# Nanobody variants against SYDE2

Target, human Rho GTPase-activating protein SYDE2: IDAFRHYSFSDQPKCSQYISGLMSVHFYGAEDLKPPRIDSKDVFCAIQVDSVNKARTALLTCRTTFLDMDHTFNIEIENAQHLKLVVFSWEPTPRKNRVCCHGTVVLPTLFRVTKTHQLA

Starting nanobody, numbered sequentially along the chain: QVQLVESGGGMVQPGGSLRLSCAASGFTFSSYWMSWVRRAPGKGPEWVSSIYSGGSETLYADSVKGRFTISRDNAKNTLYLQMNSLKPEDTALYYCAKEYYEGDQHFFMWGQGTQVTVSS

Predicted complex (target, then binder):
Amino acid sequence: IDAFRHYSFSDQPKCSQYISGLMSVHFYGAEDLKPPRIDSKDVFCAIQVDSVNKARTALLTCRTTFLDMDHTFNIEIENAQHLKLVVFSWEPTPRKNRVCCHGTVVLPTLFRVTKTHQLA
Amino acid sequence: QVQLVESGGGMVQPGGSLRLSCAASGFTFSSYWMSWVRRAPGKGPEWVSSIYSGGSETLYADSVKGRFTISRDNAKNTLYLQMNSLKPEDTALYYCAKEYYEGDQHFFMWGQGTQVTVSS
């Protein structure tokens, strides 16, 4: 309780190049997806750290260009710079899954805010 | 050169159990996430379950959660699916699948499948 009360008044954040640890990322969903092919409506979200795949969600049916998902990624990071979330459509062919959308978050800024965790 | 050979399918009555196996060769099995995918008669492929390369994390489709258990033995290059409380709706050809990334693309590579039939 006391740590949360006064931590936010620090006027100088630490240098981001030293951030390592366990990070929790809550994925609520996505909007304006590139639609999957008409006969394939399943999607999943993968989380990448500096272009390395760390985890993905289960597959979920996505009927439109909007995805409502409730998933928490718990990933270990070490001196990481970029977090990328990619929503793939699952394709029934053996070739490839299609990127439906993606977003990139430059770490240290967001990681510092998350460390104070009120509802995370 | 990659080979995935499924086995352990058969006919079983509702409420019964089966254990599927998938023998993998031609790649470093312990480095890849593995999945089970099924195809019911007249329907498209349906993702069932996935397991991370180290075996520490498992994911399930809602339709099988609590009834199916995915596991792997990296020393034997074998993927398993324990199926309990089987229902007629579980009747399908079950495929072992290897997943991998190549650049920005994601792929599933499937075996030939093993038939599971649940009927009285």
């Amino acid at each position: 309780i006391d740590a949360f009360r006064h931590y936010s008044f620090s006027d100088q954040p630490k240098c981001s190049q030293y951030i390592s640890g366990l990070m929790s990322v809550h994925f609520y969903g996505a909007e304006d997806l590139k639609p999957p092919r008409i006969d394939s409506k399943d999607v999943f979200c993968a989380i990448q750290v500096d272009s390395v795949n760390k985890a993905r969600t289960a597959l979920l049916t996505c009927r439109t260009t909007f995805l409502d998902m409730d998933h928490t990624f718990n990933i270990e990071i070490e001196n990481a710079q970029h977090l990328k979330l990619v929503v793939f459509s699952w394709e029934p062919t053996p070739r490839k899954n299609r990127v439906c959308c993606h977003g990139t978050v430059v770490l240290p800024t967001l990681f510092r805010v998350t460390k104070t965790h009120q509802l995370a | 050169q990659v080979q995935l050979v499924e086995s352990g399918g058969g006919m079983v009555q509702p409420g019964g159990s089966l254990r599927l196996s998938c023998a993998a060769s031609g790649f470093t099995f312990s480095s890849y996430w593995m999945s089970w995918v099924r195809r019911a008669p007249g329907k498209g492929p349906e993702w069932v379950s996935s397991i991370y390369s180290g075996g520490s994390e498992t994911l399930y489709a809602d339709s099988v959660k609590g009834r199916f258990t995915i596991s792997r033995d990296n020393a034997k290059n074998t993927l398993y699916l324990q199926m309990n409380s089987l229902k007629p709706e579980d009747t399908a050809l079950y495929y072992c699948a290897k997943e991998y990334y190549e650049g920005d693309q994601h792929f599933f590579m499937w075996g030939q499948g093993t038939q599971v039939t649940v009927s009285s």

All structures here are computed, and the effects on binding are predictions that no experiment has checked.

## F107D

Problem: What does aspartate do in place of the binder's F107, in CDR3?

Solution: The calculation is indifferent to F107D, so the starting design remains the parent. Phenylalanine lies against target R95 and K96, and aspartate keeps only K96. New contacts elsewhere, including a hydrogen bond from binder Y101 to target N53, may offset the loss.

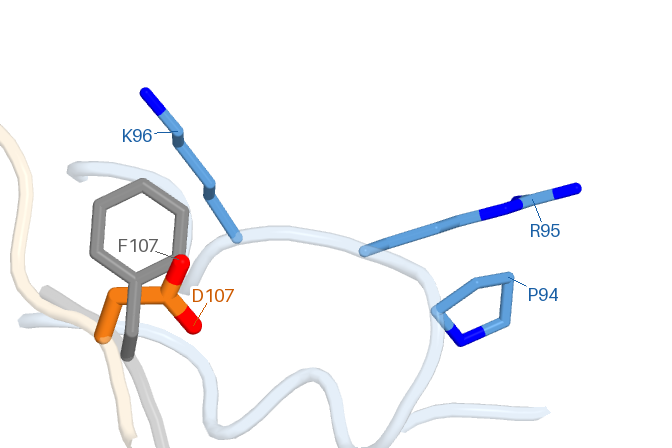
F107D, old side chain gray and new orange, with target P94, R95 and K96 in blue. Here and below, any dashes link polar atoms that lie close in one sampled model; the discussion ignores those that don't recur across predictions.

## M109I

Problem: How does branched isoleucine compare with flexible methionine at CDR3 position 109?

Solution: M109I is disfavored by the calculation and dropped. Methionine has no consistent target contact, and the variant cannot be placed reliably, so contacts do not explain the result.

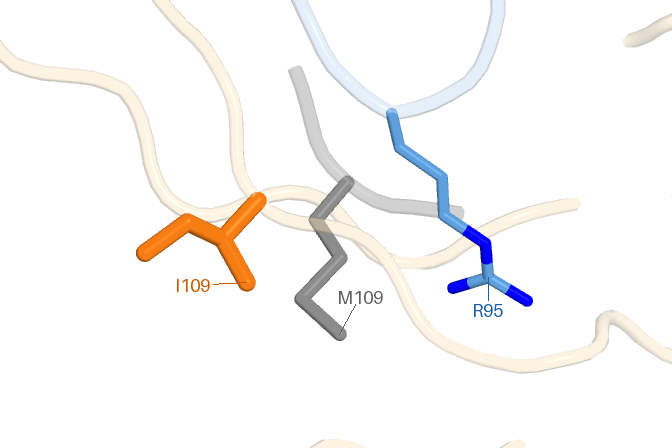
M109I with target R95.

## M109N

Problem: What about a small polar residue, asparagine, at the same position?

Solution: M109N comes out about level with the parent, which stays. Unlike methionine, N109 forms a backbone hydrogen bond with target N97. Other contacts are traded: binder P45 gains a hydrogen bond to target W90, for example, while binder L59 leaves target R56 and A58.

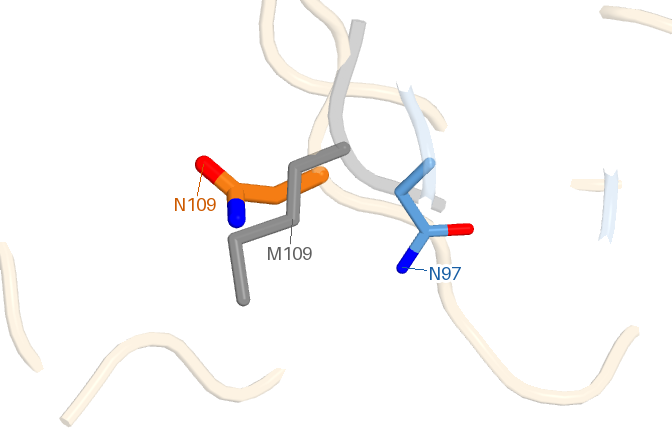
M109N with target N97, the parent overlaid on the new pose.

## M109E

Problem: How does a negative charge fare at binder position 109?

Solution: The calculation favors M109E, which becomes the parent. Neither side chain touches the target consistently, so the effect is probably indirect. Binder H106 moves its backbone hydrogen bond from target N97 to V99, in a strand. Binder F107 gains target R98, while binder Q105 loses target K96.

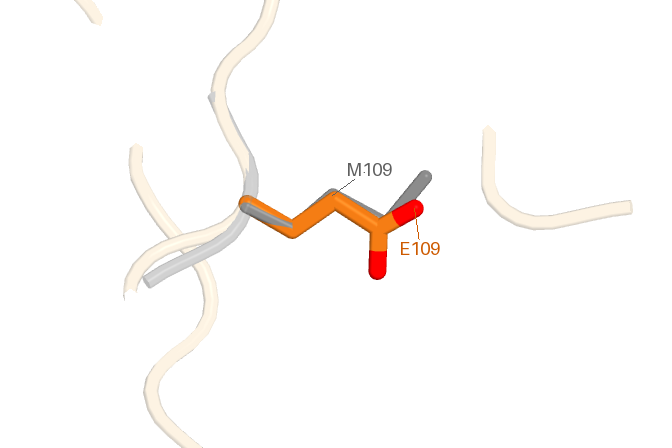
M109E, the parent overlaid on the new pose, with no target residue close enough to draw.

## H106F and F107D

Problem: What happens when phenylalanine replaces CDR3 H106 and aspartate replaces its neighbor?

Solution: H106F with F107D is neither favored nor disfavored, and the parent stands. F106 keeps histidine's contacts with target F44 and F88 and adds W90, but the pose shifts and its backbone bond returns from target V99 to N97. D107 gives up target R98 and only grazes K96 and N97. These changes may cancel.

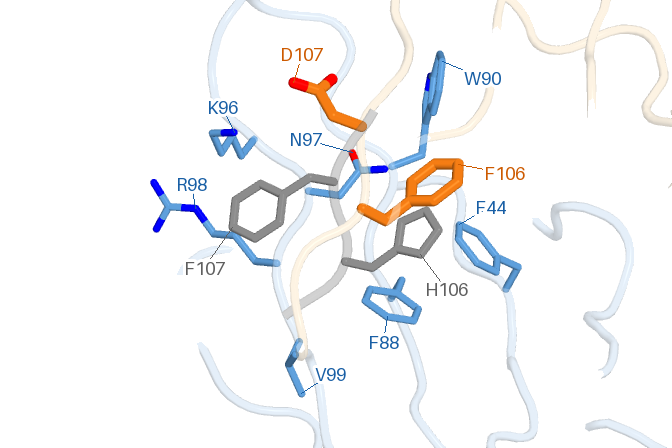
H106F and F107D with target F44, F88, W90 and K96 through V99.

## W33Q and H106G

Problem: What follows from glutamine at CDR1 position 33 and glycine at CDR3 position 106?

Solution: W33Q with H106G is strongly disfavored and discarded. In the parent, W33 covers target K54, A55 and R56, and H106 meets target F44 and F88. Without these rings the modeled placement is uncertain. Lost packing is a likely cause, though neither substitution can be blamed alone.

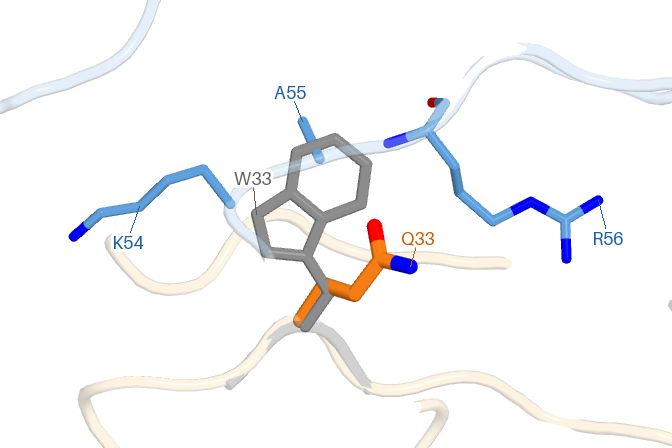
W33Q with target K54, A55 and R56, the parent overlaid on the new pose.

## L59H and F107Y

Problem: How do more polar side chains fare at CDR2 position 59 and CDR3 position 107?

Solution: The calculation strongly disfavors L59H with F107Y, leaving the parent in place. Binder L59 rests against target R56 and binder F107 against target R98, whereas the variant has no dependable pose. Added polarity may suit those contacts poorly, but the two effects cannot be separated.

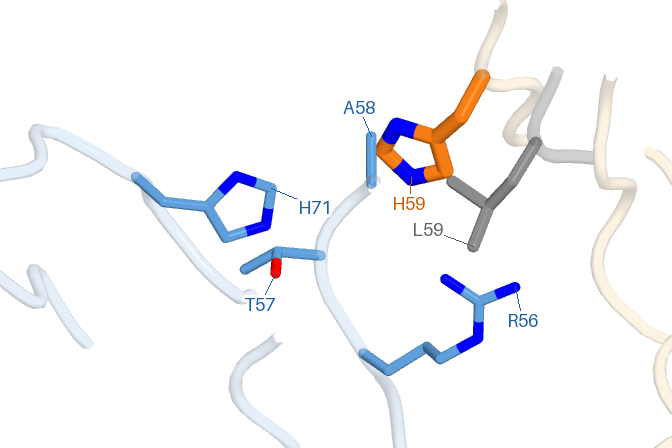
Binder L59H with target R56, T57, A58 and H71.

## Y101T and H106Y

Problem: What if CDR3 loses a tyrosine at 101 and gains one at 106?

Solution: Y101T with H106Y is strongly favored by the calculation, and both are carried forward. Binder Y101 lay against target N53 and F88, while the smaller threonine just brushes N53. Y106 retains target F44 and F88, but its backbone bond moves from target V99 to C101. Binder Q105 and F107 now reach target C100, and binder Y100 hydrogen-bonds to target R98.

Threonine may make room for the larger ring at 106, letting CDR3 pair farther along the target strand. Neither substitution is tested alone, so the credit belongs to the pair.

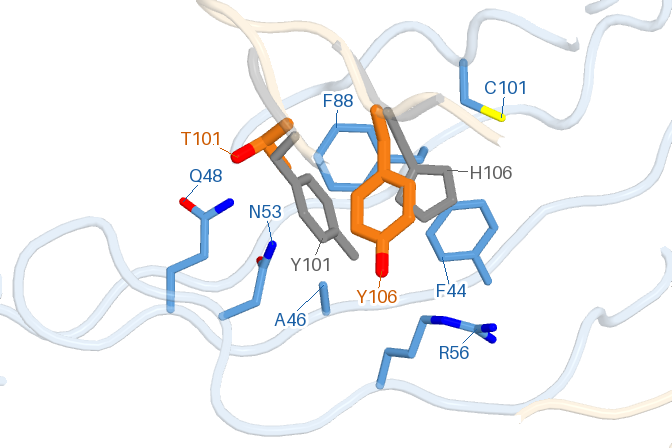
Y101T and H106Y with target residues including F44, N53, F88 and C101.

## Q105L

Problem: How does hydrophobic leucine compare with glutamine at CDR3 position 105?

Solution: Q105L makes little difference to the calculation and is not kept. Glutamine touches target C100, and leucine adds target H102 without a clear predicted benefit.

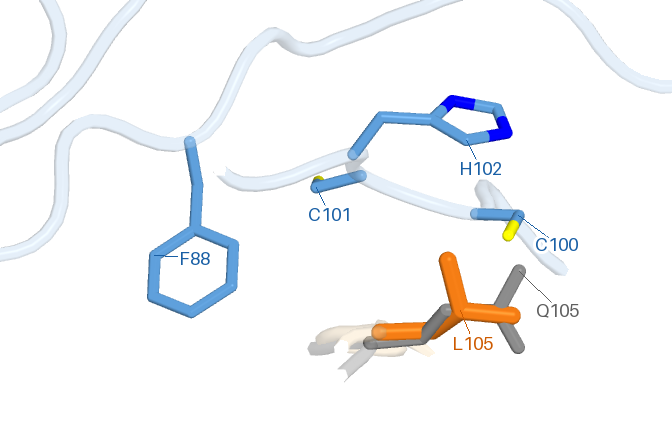
Q105L with target F88, C100, C101 and H102.

## E109Q

Problem: Does the charge on binder E109 matter in this parent?

Solution: E109Q ranks about the same, and glutamate stays. Both side chains lie against target R98, which suggests that a polar residue of this length serves with or without a charge.

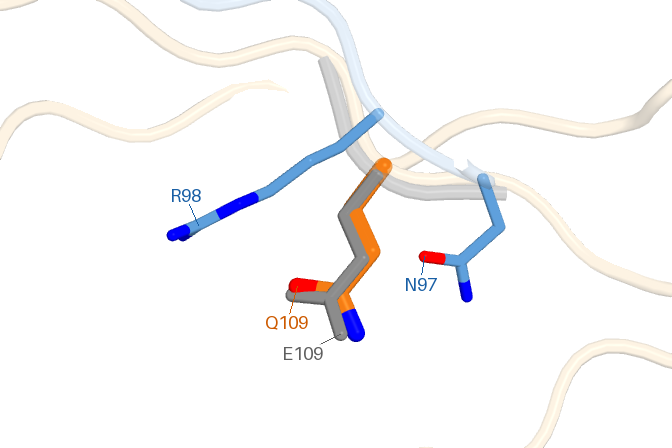
E109Q with target N97 and R98.

## Q105I

Problem: What does isoleucine do in place of binder Q105?

Solution: Favored by the calculation, Q105I joins the parent. Isoleucine keeps target C100 and adds H102, just as leucine does, so the contacts alone do not explain the gain. Its branching near the backbone tends to suit extended chains and may steady CDR3 alongside the target strand.

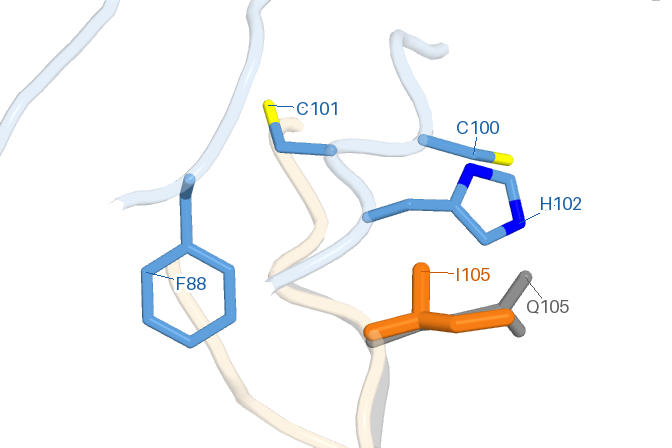
Q105I with target F88, C100, C101 and H102.

## D104L and F107D

Problem: What happens when CDR3 takes leucine at 104 and aspartate at 107?

Solution: D104L with F107D is heavily disfavored, so neither is kept. In the parent, D104 only skims target F88 and C101 through G103, while F107 lies against target R98 and C100. The variant cannot be positioned with confidence. Earlier variants tolerate F107D, so either the ring matters more in this arrangement or D104L is costly, or both.

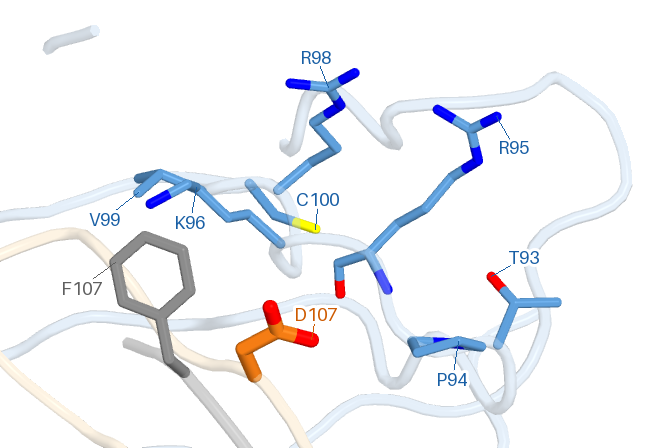
F107D with target residues including R95, K96, R98 and C100.

## E99W

Problem: How does tryptophan fare in place of E99, at the start of CDR3?

Solution: The calculation strongly disfavors E99W, and glutamate remains. E99 forms a salt bridge with target R56, and with tryptophan no reliable complex emerges. Losing the charge pair and adding bulk could both contribute.

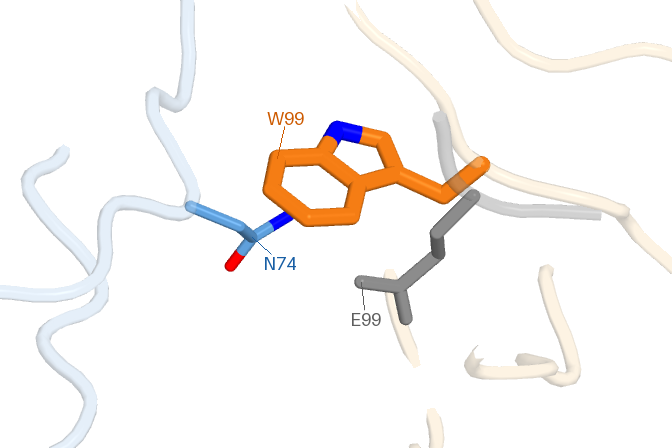
E99W with target N74, the parent overlaid on the new pose.

## F108L

Problem: What changes when leucine replaces the aromatic F108 in CDR3?

Solution: F108L is disfavored and set aside. Leucine preserves the backbone bond to target V99 and the contact with target W90, but loses target F44 and C101. Gains elsewhere, such as a hydrogen bond from binder E109 to target N97, apparently do not replace the ring's broad packing.

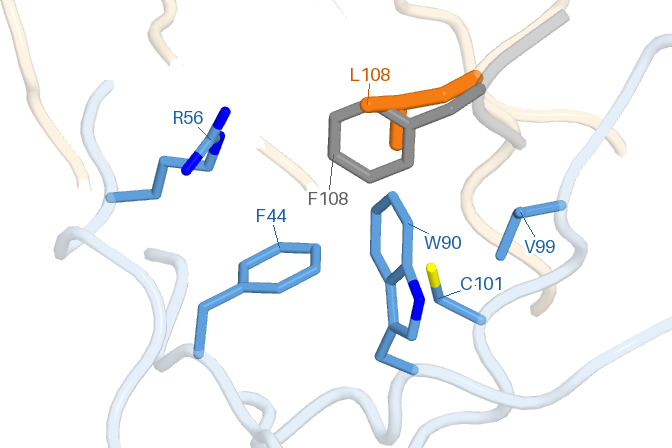
F108L with target F44, R56, W90, V99 and C101.

## Y101T, Q105I, H106Y and M109E together

The best design carries these four substitutions. The calculation strongly favors it over the start, and its interface is modeled with confidence.

Its sequence: QVQLVESGGGMVQPGGSLRLSCAASGFTFSSYWMSWVRRAPGKGPEWVSSIYSGGSETLYADSVKGRFTISRDNAKNTLYLQMNSLKPEDTALYYCAKEYTEGDIYFFEWGQGTQVTVSS

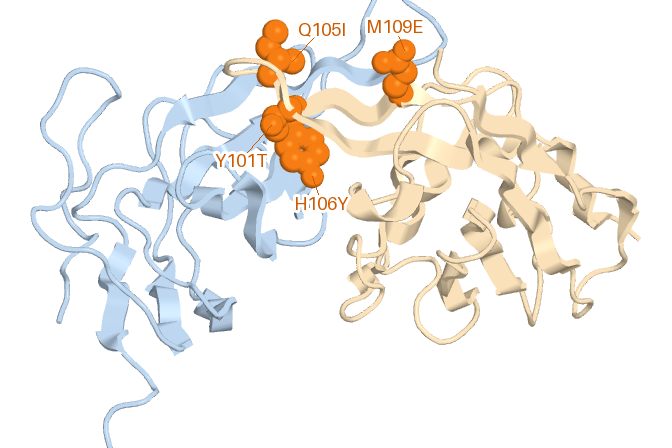
The whole complex, target pale blue and binder pale orange, with Y101T, Q105I, H106Y and M109E as orange spheres.

## What SYDE2 wants from a binder

The predictions favor a CDR3 running alongside the target strand, with backbone hydrogen bonds from binder Y106, F108 and framework W110 to target C101, V99 and N97, respectively. They favor aromatic rings at binder 106 and 108 against the target's F44, F88 and W90 patch, with Y106 accompanied by the small T101. Isoleucine is preferred at binder 105, and glutamate or glutamine at 109. In the best model, E109 forms a salt bridge with target R95.

Target R56 is another focus, held by a salt bridge from binder E99, hydrogen bonds from binder S50 and Y52, and packing from binder W33 and L59. The nonpolar framework residues V37, P45 and W47 gather around target W90.

The predictions argue against tryptophan at binder 99, leucine at 108 and isoleucine at 109, and against the pairs W33Q with H106G, L59H with F107Y, and D104L with F107D.